The target is a four helix bundle protein from Bacteroidota.

Target sequence: MERMLRHNFKNLRIWQKSMDLVDLIYAYTDDLPIEERYNLISQINRSVCSVPSNIAEGSGKRTSLHFGEFLTTALTSSFELDTQLLICKRRCYGSSKKLEECLELLAEVQKMIFAFREYILNNEIRTQNLNS

Starting minibinder sequence: DEEEEEDREDLLLVVAEGYALFLFASKSENPPESAKKAFDEAVEKIDEYKDKLDEKLGERIEELQEKYGEKGPEEFLKAIIEALEEA

Every structure and binding outcome described here was predicted by computer, not measured.

The first candidate carried D7N and L21D, both in the binder's first helix. D7 had formed a salt bridge with target R6, and L21 had packed against target M112. The model rated this candidate less likely to bind, so the starting design remained the parent sequence. N7 held no steady contact, and D21 only grazed target M112 and A115. Losing the charge pair or placing a carboxylate beside nonpolar side chains could each explain the decline.

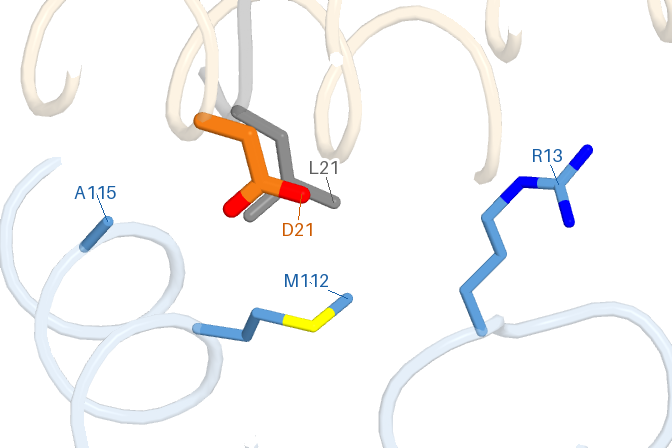
L21D near target R13, M112 and A115, with the old side chain in gray, the new one in orange and target residues in blue. Throughout, dashed lines are the polar contacts of just the one model drawn; the description keeps to bonds found in a majority of the models.

Next came L13D, replacing a first-helix leucine that lay against target N8, L12 and F67. Binding became less likely by the model, and the change was dropped. D13 made a hydrogen bond to target N8, which in this pose apparently did not repay the lost hydrophobic packing.

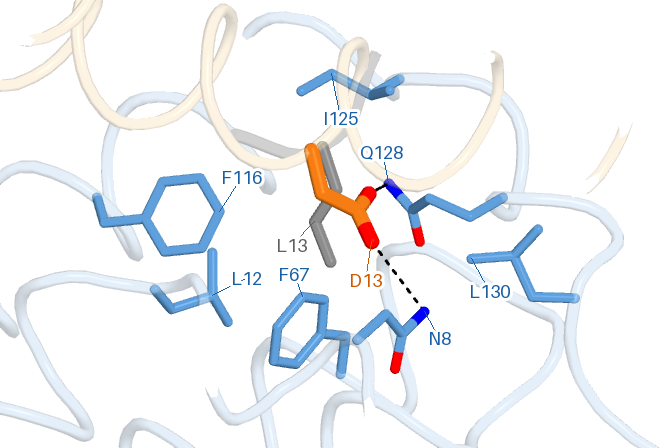
L13D with target N8, L12 and F67.

Another candidate paired R8D with E33L. Binder R8 had sat near the like charge of target R126, while E33, in the second helix, had only brushed target E108. The predicted chance of binding stayed about level, and neither change was kept. D8 found no steady partner, and L33 packed on target R13. Binder S34 lost a hydrogen bond to target E108 and its packing on M112, perhaps offsetting any benefit.

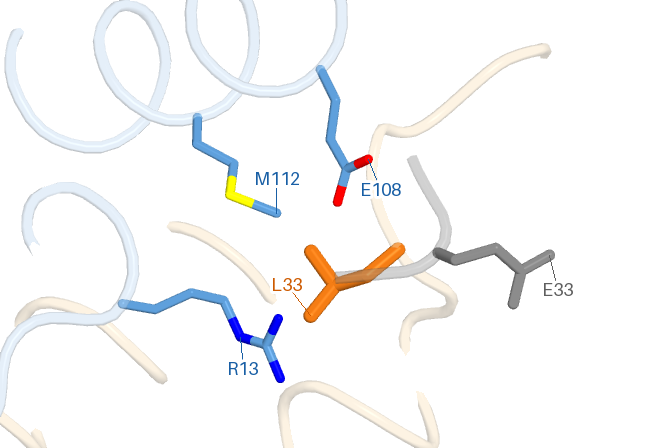
E33L beside target R13, E108 and M112.

A20N changed a first-helix alanine that rested on the rings of target F116 and Y119. The model judged the result far less likely to bind, and it was discarded. No reliable bound arrangement emerged. A larger, polar amide probably fits poorly where a methyl group sat close against aromatic side chains.

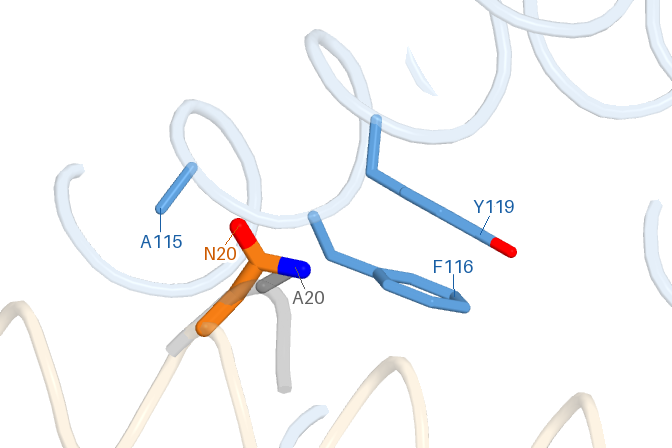
A20N with target A115, F116 and Y119.

E6D and K45L were tried together. E6, near the binder's N-terminus, had lightly touched target R6, and K45, in the second helix, had hydrogen bonded to target N11. This candidate was about as likely to bind as the parent sequence, by the model, and did not replace it. D6 packed on target R6 and L45 on target N11, possibly an even trade for the hydrogen bond.

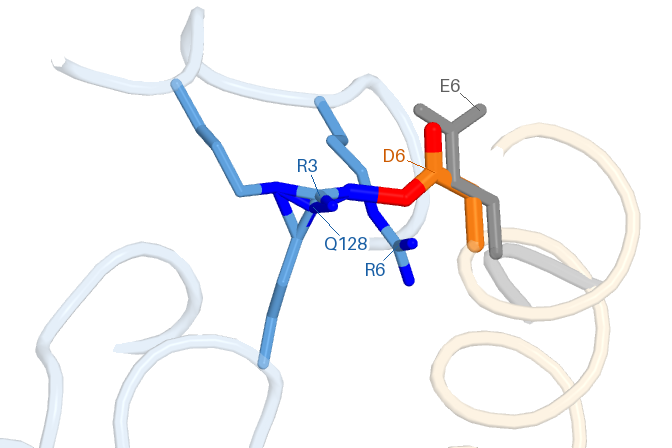
E6D near target R3, R6 and Q128.

L13G and N30Q altered the binder leucine lying on target N8, L12 and F67, and a loop asparagine with no lasting target contact. The pair was predicted to make binding less likely and was set aside. G13 scarcely reached target L12 and F116, and Q30 stayed unengaged. Glycine is the likelier cause, since it gives up packing without a replacement and tends to destabilize helices.

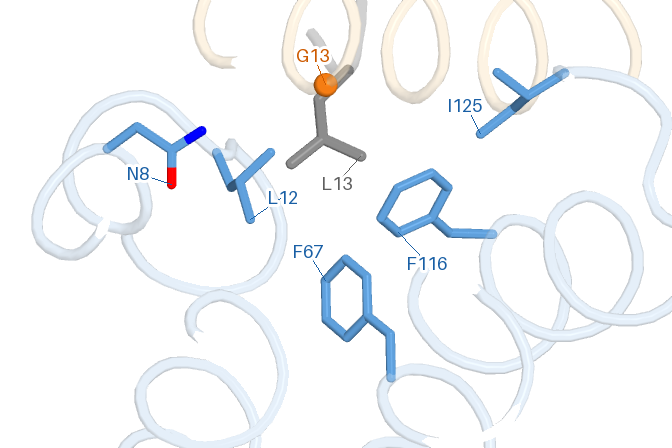
L13G with target N8, L12 and F67.

F24L replaced a first-helix phenylalanine that packed on target K111 and A115. By the model, this candidate was more likely to bind, and it became the parent sequence. L24 kept those contacts and added target M112, which binder P32 now also touched, although binder S34 lost a hydrogen bond to target E108. The smaller, branched side chain may have let the binder settle more closely around the methionine.

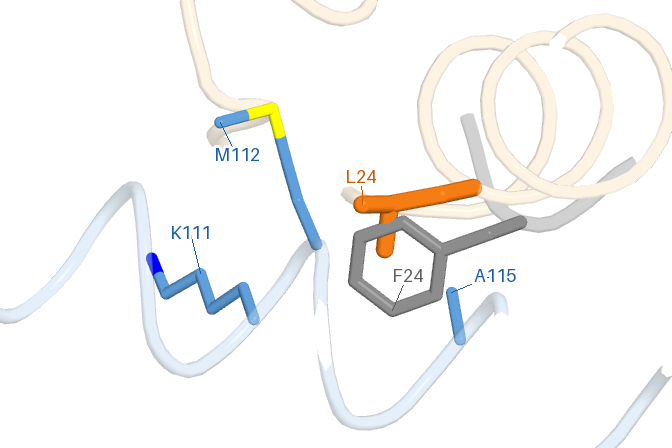
F24L beside target K111, M112 and A115.

E3K and E17W followed, both in the first helix. Binder E3 had just skimmed target R3, whereas E17 had packed on target L12, R13 and F116 and hydrogen bonded to the backbone of target R13 and I14. Predicted binding became far less likely, and the parent sequence stood. The model could not place this binder with confidence. Tryptophan is bulky and cannot accept backbone hydrogen bonds as a carboxylate does, making E17W the stronger suspect, though it was not tested alone.

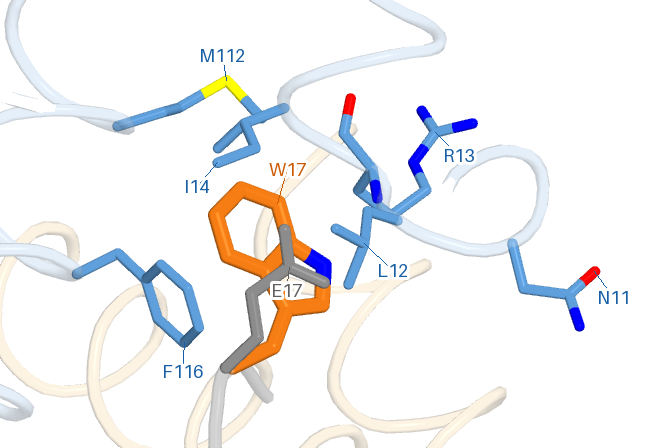
E17W with target L12, R13, I14 and F116.

L13D was then applied to the parent sequence carrying L24, where binder L13 still packed on target N8, L12 and F67. This time the model found binding about equally likely, and the change was not adopted. D13 packed on and hydrogen bonded to target N8, and also formed salt bridges with target R6 and R126. These charge pairs, absent in the earlier attempt, may have made up for the leucine's packing.

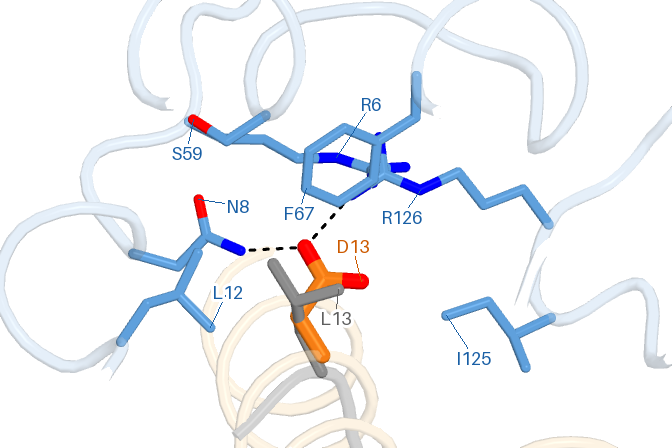
L13D among target R6, N8, F67 and R126.

The next candidate combined E17K with E48D. Binder E17 was the glutamate bonded to the backbone of target R13 and I14, and E48, in the second helix, had no steady partner. The model considered this design far less likely to bind, so it was abandoned. Again there was no trustworthy pose. Lysine cannot accept those hydrogen bonds and would bring positive charge near target R13. Both replacements of E17 came with a second change, but together they pointed to a need for the carboxylate.

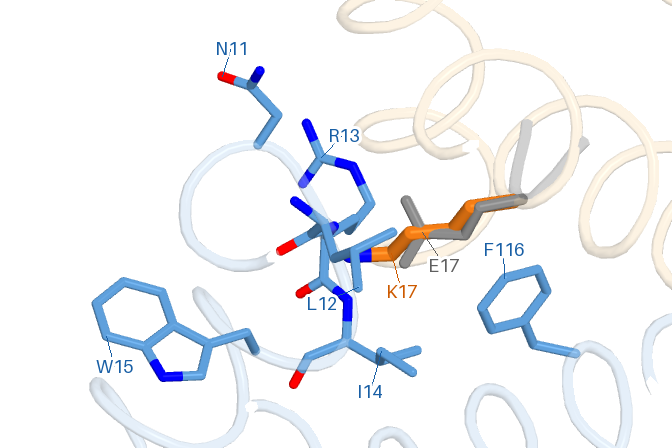
E17K laid onto the earlier design's pose, with target L12, R13, I14 and F116.

E3D and E9N changed binder residues near the start of the first helix. E3 had glanced off target R3, and E9 off target M4 and N129. The modelled likelihood of binding hardly moved, and both were left behind. D3 formed a salt bridge with target R3, and N9 packed on target T127. Contacts so near the chain ends may be too mobile to add much.

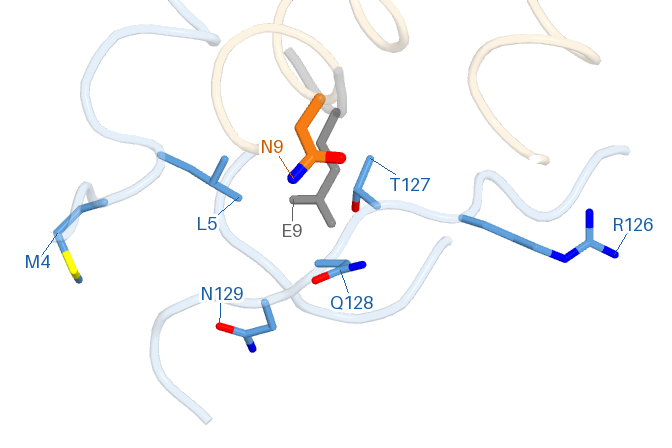
E9N near target M4, T127 and N129.

L12E put a charge in place of a first-helix leucine that packed on target I125. The candidate was neither more nor less likely to bind by any clear margin in the model, and was not retained. E12 made no lasting contact, suggesting that the leucine's packing on this target loop contributed little.

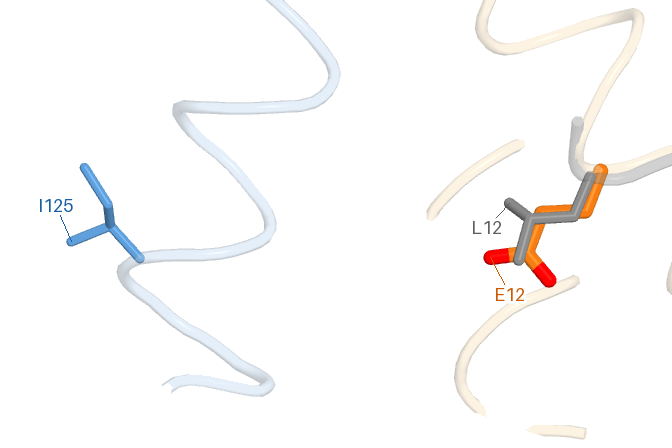
L12E beside target I125.

L21F enlarged the binder leucine that now lay against target R13 and M112. The model made this candidate less likely to bind, and leucine stayed. F21 kept those partners and reached target I14, but binder L24 lost its packing on M112. The ring may have crowded its neighbor away from the methionine.

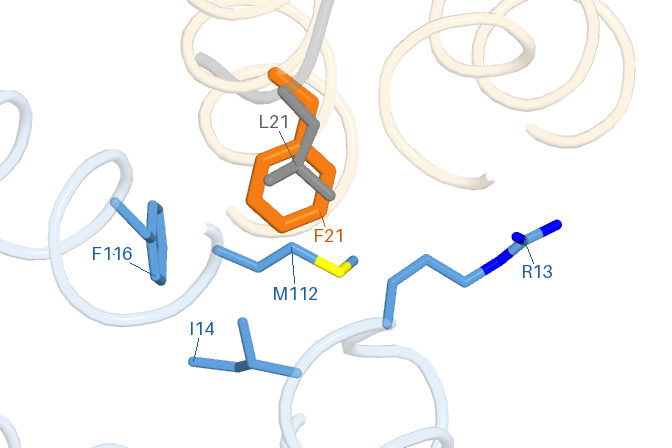
L21F with target R13, I14, M112 and F116.

E6K was combined with P32F. Binder E6 had packed on target M4, and P32, in the loop after the first helix, on target E108, K111 and M112. The prospect of binding fell in the prediction, and the parent sequence was unchanged. K6 only grazed target R6, F32 had no steady contact, and binder S34 came off target M112. Removing proline may have reshaped the loop, though lysine near the target's arginines could also have hurt.

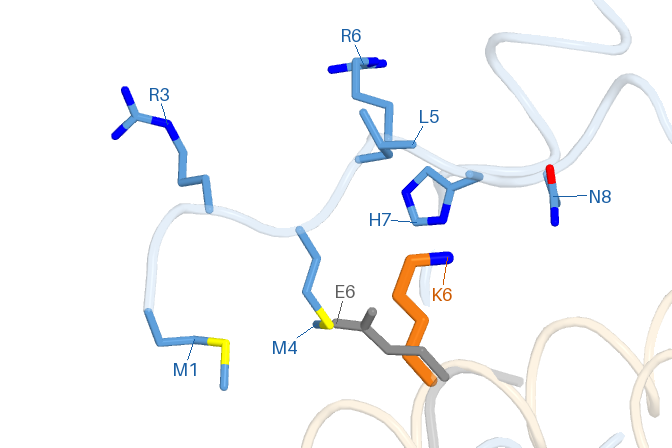
E6K near target R3, M4 and R6.

V14I and E41Y came next. V14, in the binder's first helix, had packed on target N11, while E41, in the second, had packed on and formed a salt bridge with target R13. Together they made binding more likely by the model, and both entered the parent sequence. I14 stayed on target N11. Y41 packed on target N11 and R13 and hydrogen bonded to Q16 and the backbone of N11, while binder S34 gained a backbone hydrogen bond with target R13. Tyrosine's ring and hydroxyl plausibly suit this polar patch, but its contribution could not be separated from the isoleucine's.

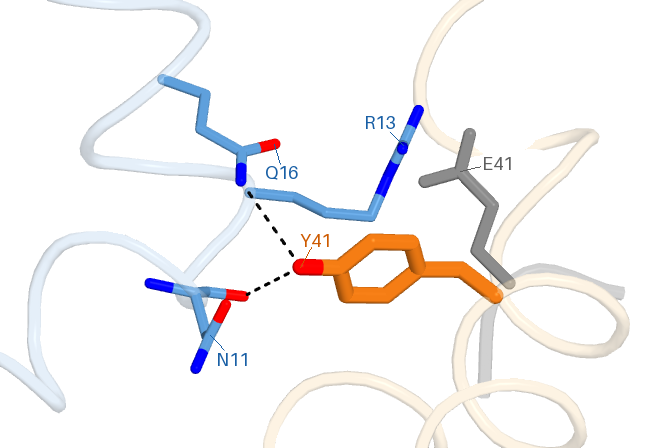
E41Y with target N11, R13 and Q16.

L13D was tried again, now with E85K. In this parent sequence, binder L13 packed on target F67 and I125, and E85, in the fourth helix, lightly touched target E124 and I125. The model rated the candidate more likely to bind, and both changes were carried forward. D13 hydrogen bonded to target N8 and formed a salt bridge with R126, while K85 only brushed target E124. Binder A16 gained packing on target I125 and K45 on target N11, though A20 left target Y119. Lysine may have eased repulsion near E124, or the altered background may have suited aspartate; neither change was isolated here.

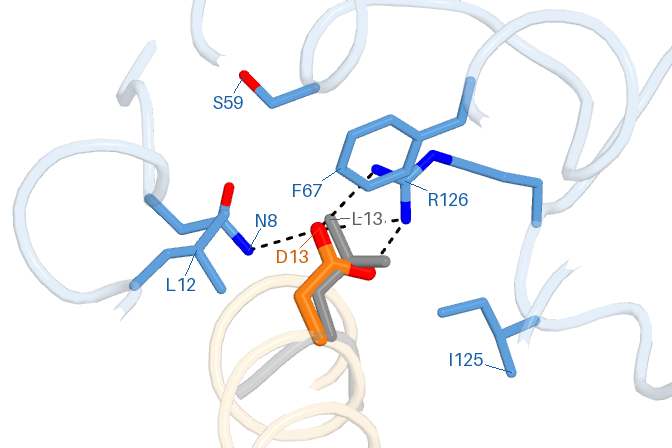
L13D with target N8, F67, I125 and R126.

E6Q and I81V changed binder residues in the first and fourth helices that had faintly touched target R6 and Y119, respectively. Binding was predicted to be about as likely as before, and neither was kept. Q6 packed on target R6, V81 still only skimmed target Y119, and binder A20 regained that tyrosine. These conservative changes at the interface's edge probably altered too little to matter.

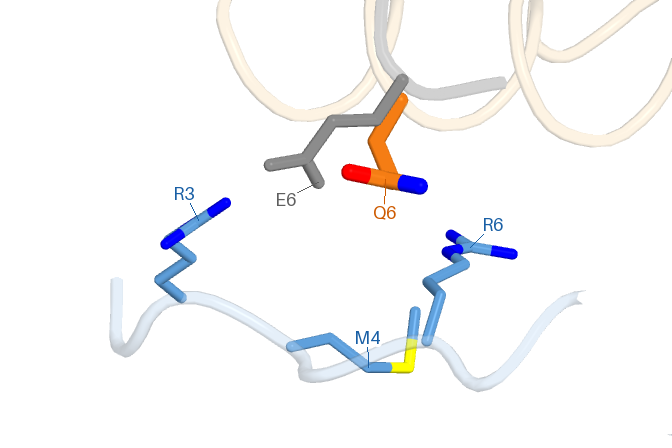
E6Q near target R3, M4 and R6.

The best design carried L13D, V14I, F24L, E41Y and E85K. By the model it was far more likely to bind than the starting design, and its interface was confidently predicted.

Final sequence: DEEEEEDREDLLDIVAEGYALFLLASKSENPPESAKKAFDYAVEKIDEYKDKLDEKLGERIEELQEKYGEKGPEEFLKAIIEALKEA

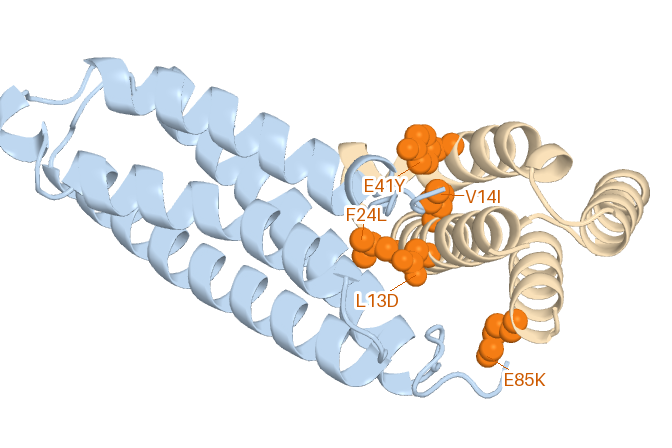
The final complex, with the target in pale blue, the binder in pale orange and side chains that differ from the start as orange spheres.

Against this target, the predictions favor a first helix with glutamate at binder position 17, bonded to the backbone of target R13 and I14, and a small nonpolar residue at position 20 against target F116. They favor leucines at binder positions 21 and 24 around target M112, with P32 in the loop beside target E108 and K111. Isoleucine at binder position 14 and tyrosine at 41 were favored as a pair around target N11, R13 and Q16.

Binder position 13 depended on context: aspartate held its own or better only when it reached target R126, and came out ahead only alongside K85 in the later background. Changes at the binder's N-terminal edge and at position 12 offered little. The predictions argue against asparagine at binder position 20 and phenylalanine at 21 or 24. Less certainly, because these came in pairs, they also disfavor replacing binder E17 or P32, or placing aspartate at 21 or glycine at 13.